# Reshaping an antibody against a phage tail tube assembly chaperone

The target is a phage tail tube assembly chaperone from Limosilactobacillus, or possibly one domain of it.

Target sequence: MEIYVKLFDKKFNVNVTNKVFRETMLAQKAFAEMNNTAGKSDAEIFDTSIAANKQAVNYLKDTLKLTKKQTDALDNMDFDETMSTANYVCYRAMGMSDEQIEAEKEKVAEDPKK

Starting antibody Fv, with each chain numbered sequentially: VH: QVQLQQSGAEVKKPGESLKISCEASGYFLRKNYIGWVRQMPGKGLEWMGIINIDKGRTRYSPPFQGQVTITADRSITTAYLEWSSLKASDTAMYYCARAQVLFGFRAYDPWGQGTLVTVSS VL: DIQMTQSPDSLAVSLGERATINCESSQTLQLFRMLFSYLAWYQQKPGQPPKLLISWGSLRQSGVPDRFSGSGSGTSFTLTISSLQAEDVAVYYCQQSYTGVVTFGQGTRLEIK

Predicted starting complex, target first:
């Protein structure tokens, strides 16, 4: 499928292979674990956030087949935008339309246009 | 780690107004969402609504839409639950809780200690 | 809105035995082929706020003993305590967040037999 990724202002062709499916599930798990803060020290929360960010970067690189230049550019990009982009690609890879993704954002009183 | 401190117990009469608070402290993720949950004496949990503290945007459960007001003060990371005119049926324990949000998924951790509101003649 | 029905309303289980609590939703809580479900489990002991045990249907929260596990998909979900301890006496709630309106199950009271 072809998806527009705002972070790069580009369209990417994503083919949902077994590898992409597994990486999508792993990314979703890492993002959920970042939110699991009960009983964790501040240092553990920080480590989990670093791990989730690394997973998001690797997921985007592998799934969008980013060039070295695009991959290197991720280090200079906003953390929240990177995480949101990885989540967006996850949902698109699972077959959600842009309309369905927008509906998910509305559940939590987020900006519906982003 | 995040901690939630709620304002103290309230004893009110029907028709009075009330505003209770939930102050969040500790390490924060970039987005702060606070939900409010009612528990009537001897009953289960009822989700009332959620607020994004940073944006002030809200979403209510239909039975509570127009019955209560959820607001926030971003400068002190505090959410509020407000009634303009209390009823005896508002007697309950009110919890605030921080939402763990991933896209549309919401689970609540941690929870405040609760605010008991008693409304009687 | 999504109705959440727990069963049983109460149960008594001997120390060290398995406790099983079921939760049924009026519609699917699983989005497409996602591994996780829009379901959470809570424990509430008398005089205490609820405590999150399980998120995403099966993801155990930090500090929750590994005797607690969540399973199920679609419309049918289960909380299992593999070996009941005295401190597990509580009311347990399931909670959906599949729609914009969160709903809880009615609760299941767990006691020592």
């Amino acid at each position: 499928m072809e998806i527009y990724v705002k972070l790069f202002d580009k369209k990417f062709n994503v083919n949902v292979t077994n590898k992409v499916f597994r990486e999508t599930m792993l990314a979703q798990k890492a993002f959920a674990e970042m939110n699991n803060t009960a009983g964790k020290s501040d240092a553990e929360i920080f480590d989990t956030s670093i791990a989730a960010n690394k997973q998001a970067v690797n997921y985007l690189k592998d799934t969008l087949k980013l060039t070295k230049k695009q991959t290197d550019a991720l280090d200079n990009m906003d953390f929240d935008e990177t995480m949101s982009t990885a989540n967006y690609v996850c949902y698109r890879a699972m077959g959600m339309s842009d309309e369905q993704i927008e509906a998910e954002k509305e559940k939590v009183a987020e900006d519906p246009k982003k | 780690q995040v901690q939630l401190q709620q304002s103290g117990a309230e004893v009110k009469k029907p028709g009075e107004s009330l505003k209770i608070s939930c102050e969040a402290s500790g390490y924060f993720l970039r987005k702060n969402y606070i939900g409010w949950v009612r528990q009537m004496p001897g009953k289960g949990l009822e989700w009332m609504g959620i607020i994004n503290i940073d944006k002030g945007r809200t979403r209510y459960s239909p039975p509570f839409q127009g019955q209560v007001t959820i607001t926030a003060d971003r400068s002190i990371t505090t959410a509020y639950l407000e009634w303009s005119s209390l009823k005896a049926s508002d007697t309950a324990m009110y919890y605030c809780a921080r939402a763990q949000v991933l896209f549309g998924f919401r689970a609540y951790d941690p929870w405040g200690q609760g605010t008991l509101v008693t409304v009687s003649s | 809105d999504i109705q959440m029905t727990q069963s049983p309303d109460s149960l008594a289980v001997s120390l060290g035995e398995r406790a099983t609590i079921n939760c049924e939703s009026s519609q699917t809580l699983q989005l497409f082929r996602m591994l996780f479900s829009y379901l959470a489990w809570y424990q509430q002991k008398p005089g205490q706020p609820p405590k999150l045990l399980i998120s995403w249907g099966s993801l155990r929260q930090s500090g929750v003993p590994d005797r607690f596990s969540g399973s199920g998909s679609g419309t049918s979900f289960t909380l299992t305590i593999s070996s009941l301890q005295a401190e597990d006496v509580a009311v347990y709630y399931c909670q959906q967040s599949y729609t914009g309106v969160v709903t809880f199950g009615q609760g299941t009271r767990l006691e020592i037999k």

All structures here are computed, and every change in binding reflects how a prediction model rated the interface, with nothing measured.

## 1. Heavy-chain G104S

Heavy-chain G104, in CDR-H3, only grazed the target's E104, K107 and V108. With serine in its place, the mutant was predicted to bind better, and it became the baseline.

The serine rested against the target's helical E104 and hydrogen-bonded to it. Next door, heavy-chain F103 left the target's N87 for M96 and E104, while light-chain Y38 lost a hydrogen bond to the target's Y91. The likely benefit was a small hydrogen-bond donor beside a carboxylate, where glycine had no side chain to offer.

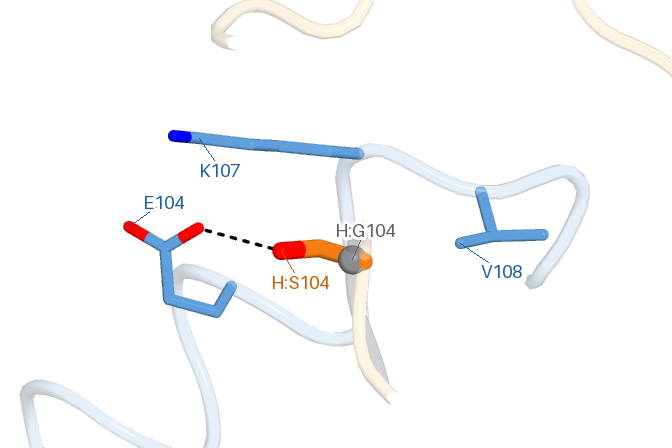
Heavy-chain G104S beside the target's E104, K107 and V108, with the old side chain gray, the new one orange and target residues blue. The close-ups each come from a single predicted structure, whose polar contacts are dashed; the text follows the consensus of the predictions, so the two can differ.

## 2. Heavy-chain Y27F

In CDR-H1, heavy-chain Y27 lay against the target's I45 and F46. Removing its hydroxyl with a swap to phenylalanine left predicted binding about the same, so tyrosine stayed.

The new ring made no consistent contact with the target. Since that loss cost so little, this hydrophobic patch was probably a minor part of the interface.

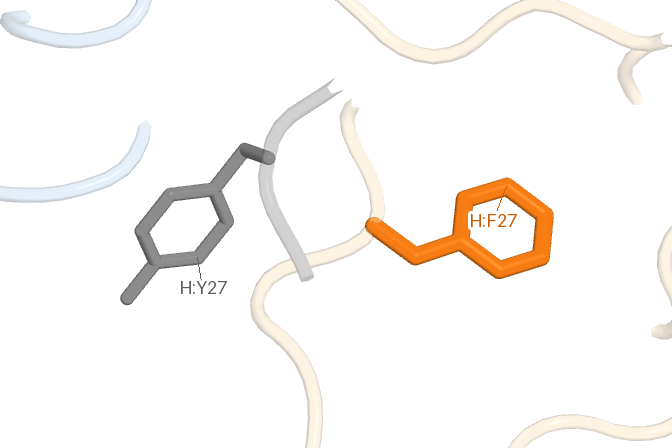
Heavy-chain Y27F, with the old binder laid onto the new pose and no target residue near enough to draw.

## 3. Heavy-chain S104D + light-chain R33H

Heavy-chain S104 held the hydrogen bond to the target's E104, and light-chain R33, in CDR-L1, brushed the target's F21 and M94. Swapping them for aspartate and histidine was computed to be strongly unfavorable, and both swaps were dropped.

The mutant could not be placed reliably on the target, leaving no new contacts to read. Aspartate would replace a donor with a negative charge beside a glutamate, making repulsion a plausible cause. The histidine may also have contributed, as neither swap was tested alone.

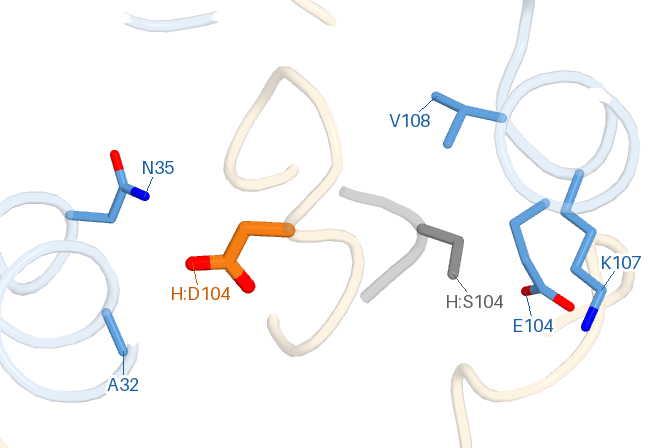
Heavy-chain S104D, with the mutant laid onto the earlier pose near the target's A32, N35, E104, K107 and V108.

## 4. Heavy-chain R57Y

Heavy-chain R57, in CDR-H2, leaned on D111 in the target's C-terminal tail. The predicted effect of tyrosine here was neutral, and the baseline stood.

The ring spread across the target's A109, E110 and D111. Arginine might seem the natural partner for this acidic stretch, but its charge was apparently dispensable, or the wider contact made up for it.

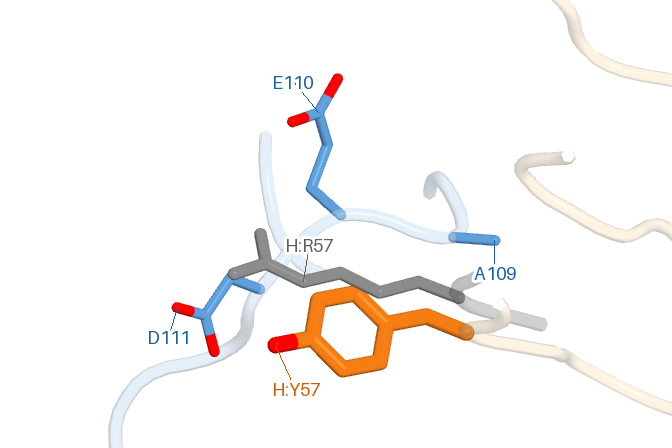
Heavy-chain R57Y next to the target's A109, E110 and D111.

## 5. Heavy-chain R30S + R57K

This mutant put serine at heavy-chain R30, a CDR-H1 residue that formed a salt bridge with the target's D80, and lysine at heavy-chain R57, which touched the target's D111. Predicted binding hardly moved, and neither swap was kept.

The serine had no lasting target contact, and the lysine settled against the target's A109 and E110. Unless the swaps offset each other, the salt bridge added little. That is common when water competes for both charges.

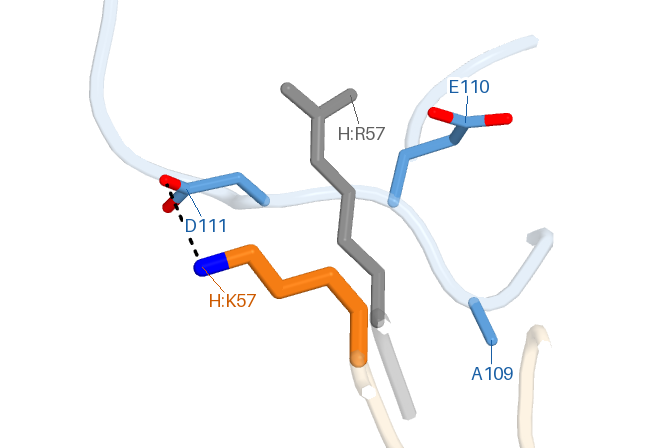
Heavy-chain R57K alongside the target's A109, E110 and D111.

## 6. Heavy-chain L102H

Heavy-chain L102, in CDR-H3, sat against F31 and A32 on a target helix. For histidine, the predicted effect was positive, and this mutant became the baseline.

Histidine preserved that packing and added a hydrogen bond to the target's Q28. Elsewhere, contacts with the target's I45 and A38 fell away, as did the one between light-chain L59 and the target's A32. The site mixes nonpolar surface with polar side chains, so it probably suited a ring that could both pack and hydrogen-bond, whereas leucine could only pack.

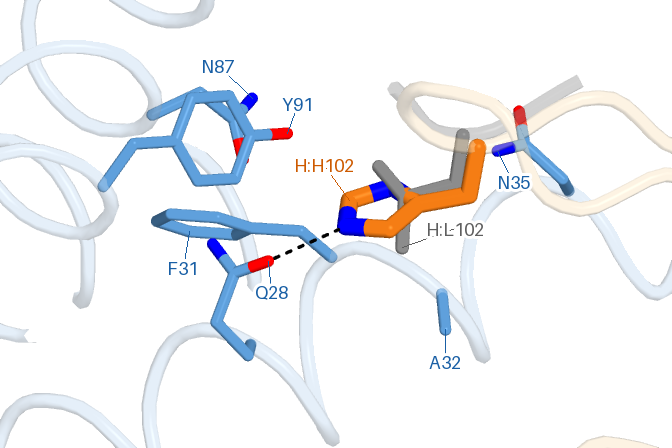
Heavy-chain L102H among the target's Q28, F31, A32, N35, N87 and Y91.

## 7. Light-chain Q61T

Light-chain Q61, in CDR-L2, made only glancing contact with N36 in a target loop. A threonine there was computed to be neither favorable nor unfavorable, so the baseline was unchanged.

Threonine nestled against the target's A38. Heavy-chain Q100 gained hydrogen bonds to the target's T37, and heavy-chain H102 bonded to the target's N35, while the backbone of heavy-chain V101 let go of that same asparagine. The contacts alone do not explain why these additions brought no net gain.

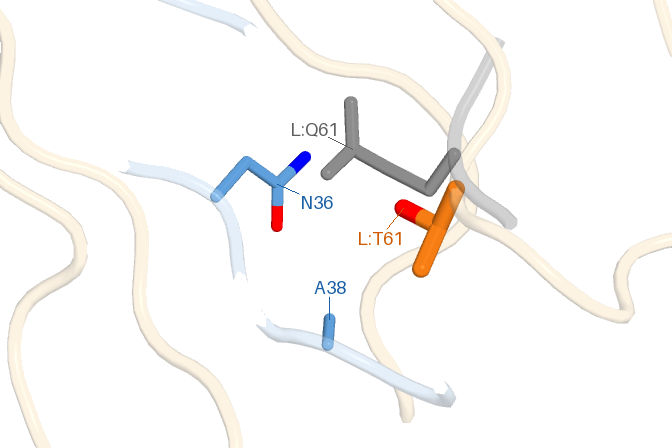
Light-chain Q61T near the target's N36 and A38.

## 8. Heavy-chain Y33F + S104G

Heavy-chain Y33, in CDR-H1, covered the target's V108, while heavy-chain S104 hydrogen-bonded to the target's E104 and touched K107. With phenylalanine and glycine in these positions, the antibody was predicted to bind worse, and the pair was discarded.

Phenylalanine still covered V108, but glycine gave up the hydrogen bond and only skimmed the target. Light-chain Y38 picked up a bond to the target's E104, and heavy-chain R59 lost one to the backbone of the target's K107. Given the first mutant, removing the serine was the likelier cause, though Y33F was never isolated.

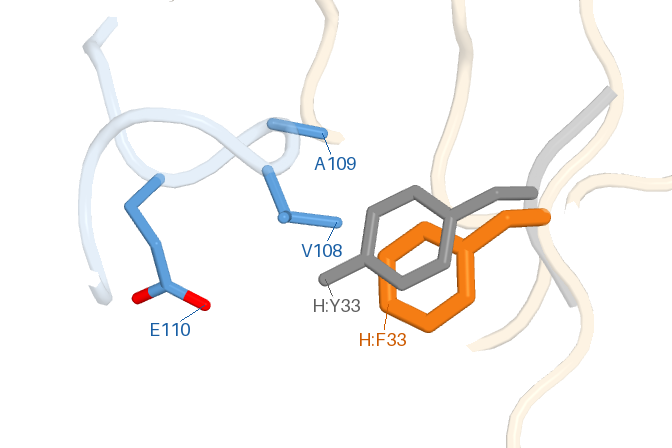
Heavy-chain Y33F by the target's V108, A109 and E110.

## 9. Heavy-chain K55Y

In CDR-H2, heavy-chain K55 just reached the target's E110. Changing it to tyrosine made no real difference to predicted binding, and lysine remained.

The tyrosine lay against the target's D111. As at heavy-chain position 57, an aromatic contact with the charged tail seemed to be worth little, perhaps because that segment is flexible and exposed.

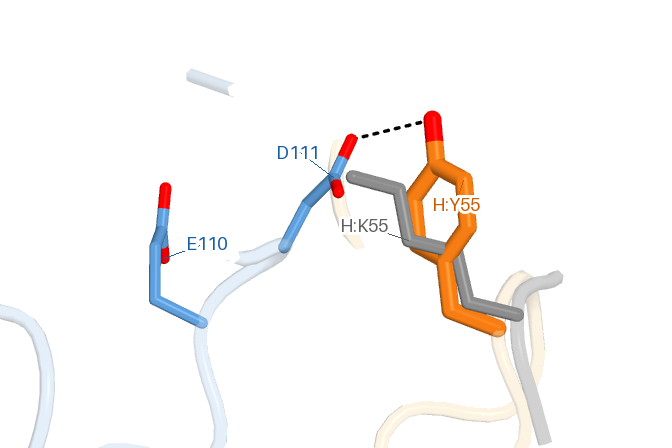
Heavy-chain K55Y beside the target's E110 and D111.

## 10. Heavy-chain K55Y + light-chain T99S

Here the same tyrosine replaced heavy-chain K55, with its faint contact to the target's E110, while serine replaced light-chain T99, a CDR-L3 residue at the fringe of the target's K107. Together they had a neutral predicted effect and were not carried forward.

Serine stayed just as marginal to K107, and this time the tyrosine found no stable partner. Both positions appeared too peripheral for these swaps to matter.

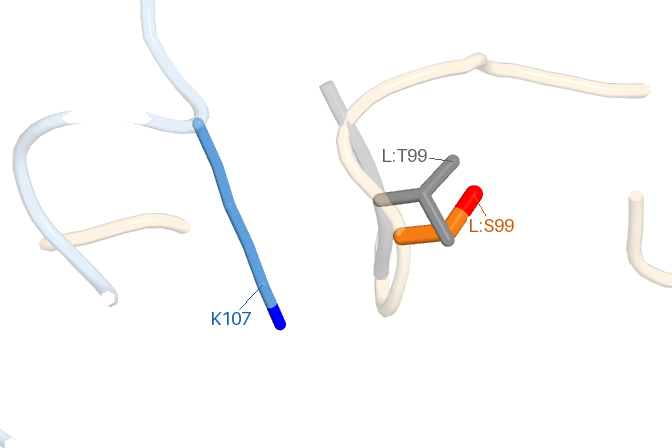
Light-chain T99S near the target's K107.

## 11. Heavy-chain R57M + light-chain G100V

In the baseline, heavy-chain R57 now rested on the target's E110, and light-chain G100, in CDR-L3, scarcely met the target's K107. Methionine and valine in their places were predicted to bind about as well, and the baseline held.

Methionine contacted the target's A109 and E110, and valine pressed against K107, but heavy-chain R59 lost its hydrogen bond to that lysine's backbone. Gains and losses may have canceled. Heavy-chain position 57 had now accepted aromatic, basic and aliphatic replacements, suggesting little preference.

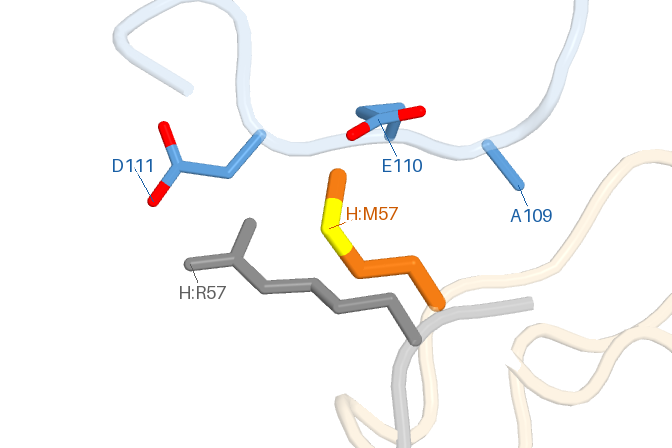
Heavy-chain R57M against the target's A109, E110 and D111.

## 12. Light-chain Y98L

Light-chain Y98, in CDR-L3, used its backbone to hydrogen-bond to the target's K107. The swap to leucine was computed to be neutral and was not adopted.

Leucine made the same bond. A main-chain interaction can survive a change of side chain as long as the loop keeps its shape, which likely happened here.

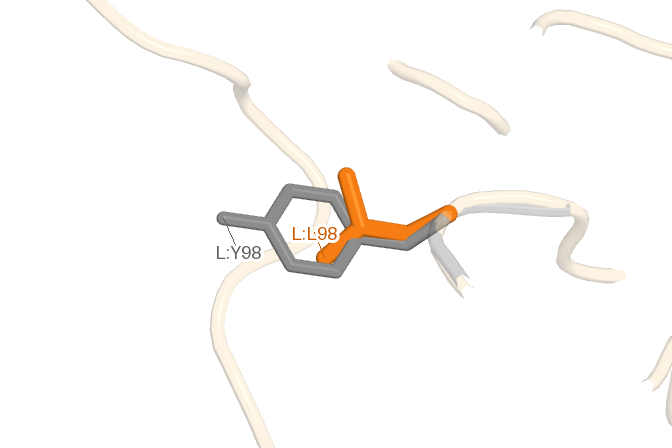
Light-chain Y98L, with no target residue close enough to be shown.

## 13. Heavy-chain S104F

Phenylalanine went in for heavy-chain S104, which sat against the target's E104 and K107 and hydrogen-bonded to the glutamate. The predicted effect was strongly negative, so serine stayed.

The ring touched the target's Y91, E104, K105 and V108, but it could not replace the hydrogen bond. Other CDR-H3 contacts suffered too: heavy-chain V101 and H102 lost their bonds to the target's N35 and Q28, respectively, and heavy-chain F103 shifted from the target's M96 to N87. New contacts between heavy-chain D109 and the target's A38 did not compensate. The bulky ring probably pushed the loop out of its preferred fit.

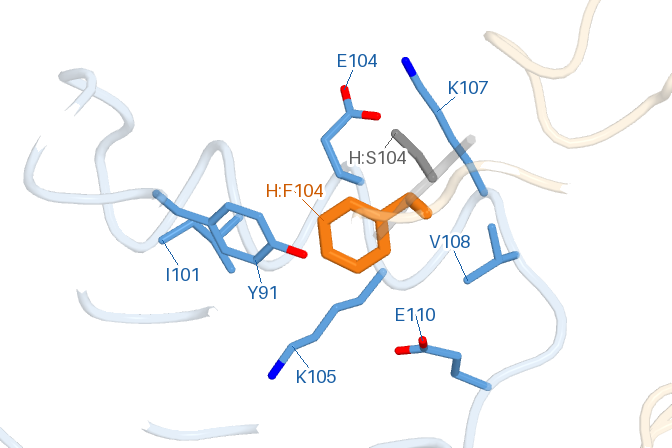
Heavy-chain S104F surrounded by the target's Y91, I101, E104, K105, K107, V108 and E110.

## 14. Light-chain F32L

Light-chain F32, in CDR-L1, lay across the target's M96 and Q100. With leucine instead, predicted binding was essentially level, and phenylalanine was retained.

Leucine kept the contact with M96 but lost Q100. Nonpolar cover for the methionine seemed to be enough, with no need for an aromatic ring.

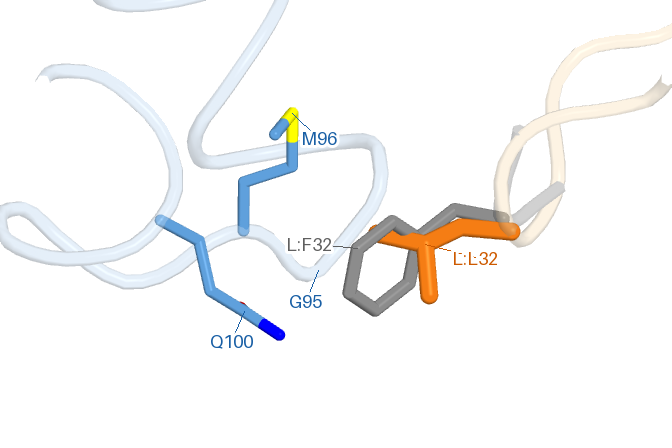
Light-chain F32L next to the target's G95, M96 and Q100.

## 15. Light-chain L35P + Q61T

Light-chain L35, in CDR-L1, touched the target's F21 and M25, while light-chain Q61 grazed the target's N36. Swapping them for proline and threonine was computed to be favorable, and both entered the baseline.

Proline fitted along the target helix at M25, Q28 and K29. Threonine again met the target's A38, with heavy-chain Q100 bonding to the target's T37 and heavy-chain V101 releasing the target's N35. Heavy-chain L29 also gained contact with the target's I45.

Because Q61T alone had been neutral on the same baseline, the gain probably came from proline or from the pairing. Proline restricts the backbone and may have held CDR-L1 in a shape that matched the helix.

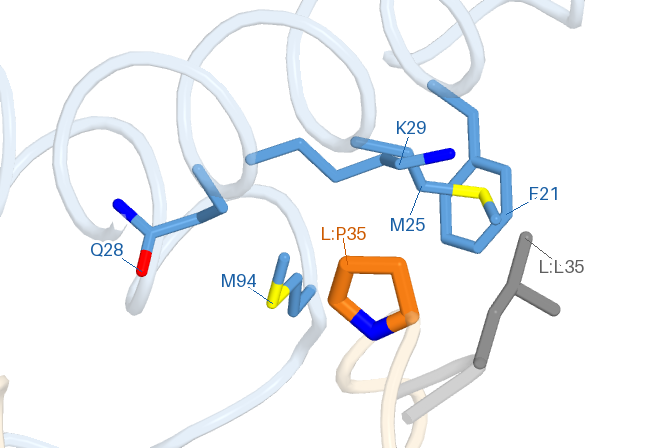
Light-chain L35P by the target's F21, M25, Q28, K29 and M94.

## 16. Heavy-chain K55Y

On this baseline, heavy-chain K55 had no persistent contact with the target. Tyrosine was tried there again, with no appreciable change in predicted binding, and it was not kept.

The ring reached the target's D111, as in the ninth mutant. Once more, this contact with the tail appeared to add little.

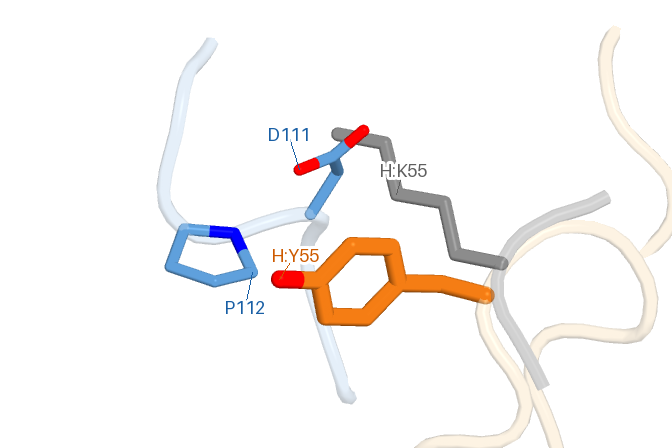
Heavy-chain K55Y near the target's D111 and P112.

## What the target wants from a binder

The best design was the fifteenth mutant, carrying heavy-chain G104S + L102H and light-chain L35P + Q61T. It was predicted to bind far better than the starting antibody, with a confidently modeled interface.

Final sequence: VH: QVQLQQSGAEVKKPGESLKISCEASGYFLRKNYIGWVRQMPGKGLEWMGIINIDKGRTRYSPPFQGQVTITADRSITTAYLEWSSLKASDTAMYYCARAQVHFSFRAYDPWGQGTLVTVSS VL: DIQMTQSPDSLAVSLGERATINCESSQTLQLFRMPFSYLAWYQQKPGQPPKLLISWGSLRTSGVPDRFSGSGSGTSFTLTISSLQAEDVAVYYCQQSYTGVVTFGQGTRLEIK

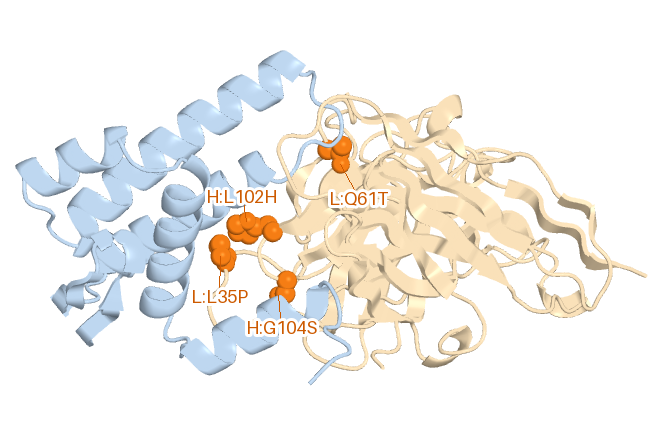
The whole final complex, with the target pale blue, the binder pale orange and side chains that differ from the start as orange spheres.

The predictions favor a close fit between CDR-H3 and the target's helices. Heavy-chain position 104 did best with serine, a small donor for the target's E104. Heavy-chain position 102 preferred histidine to leucine, lying against the target's F31 and A32 while hydrogen-bonding to Q28 and N35. Between them, heavy-chain F103 contacted the target's Y91, M96, I101, E104 and K105, though no swap tested its importance.

On the light chain, the predictions favor a compact proline at position 35 against the target's M25, Q28 and K29, at least alongside threonine at position 61. Either phenylalanine or leucine at light-chain position 32 served to cover the target's M96.

Swaps at heavy-chain positions 55 and 57, facing the target's acidic tail, offered no predicted gain, and heavy-chain positions 27 and 30 and light-chain positions 98 to 100 were similarly tolerant. The clearest thing to avoid is a bulky ring at heavy-chain position 104. The predictions also favor serine over glycine there and, less certainly, argue against placing a negative charge beside the target's E104.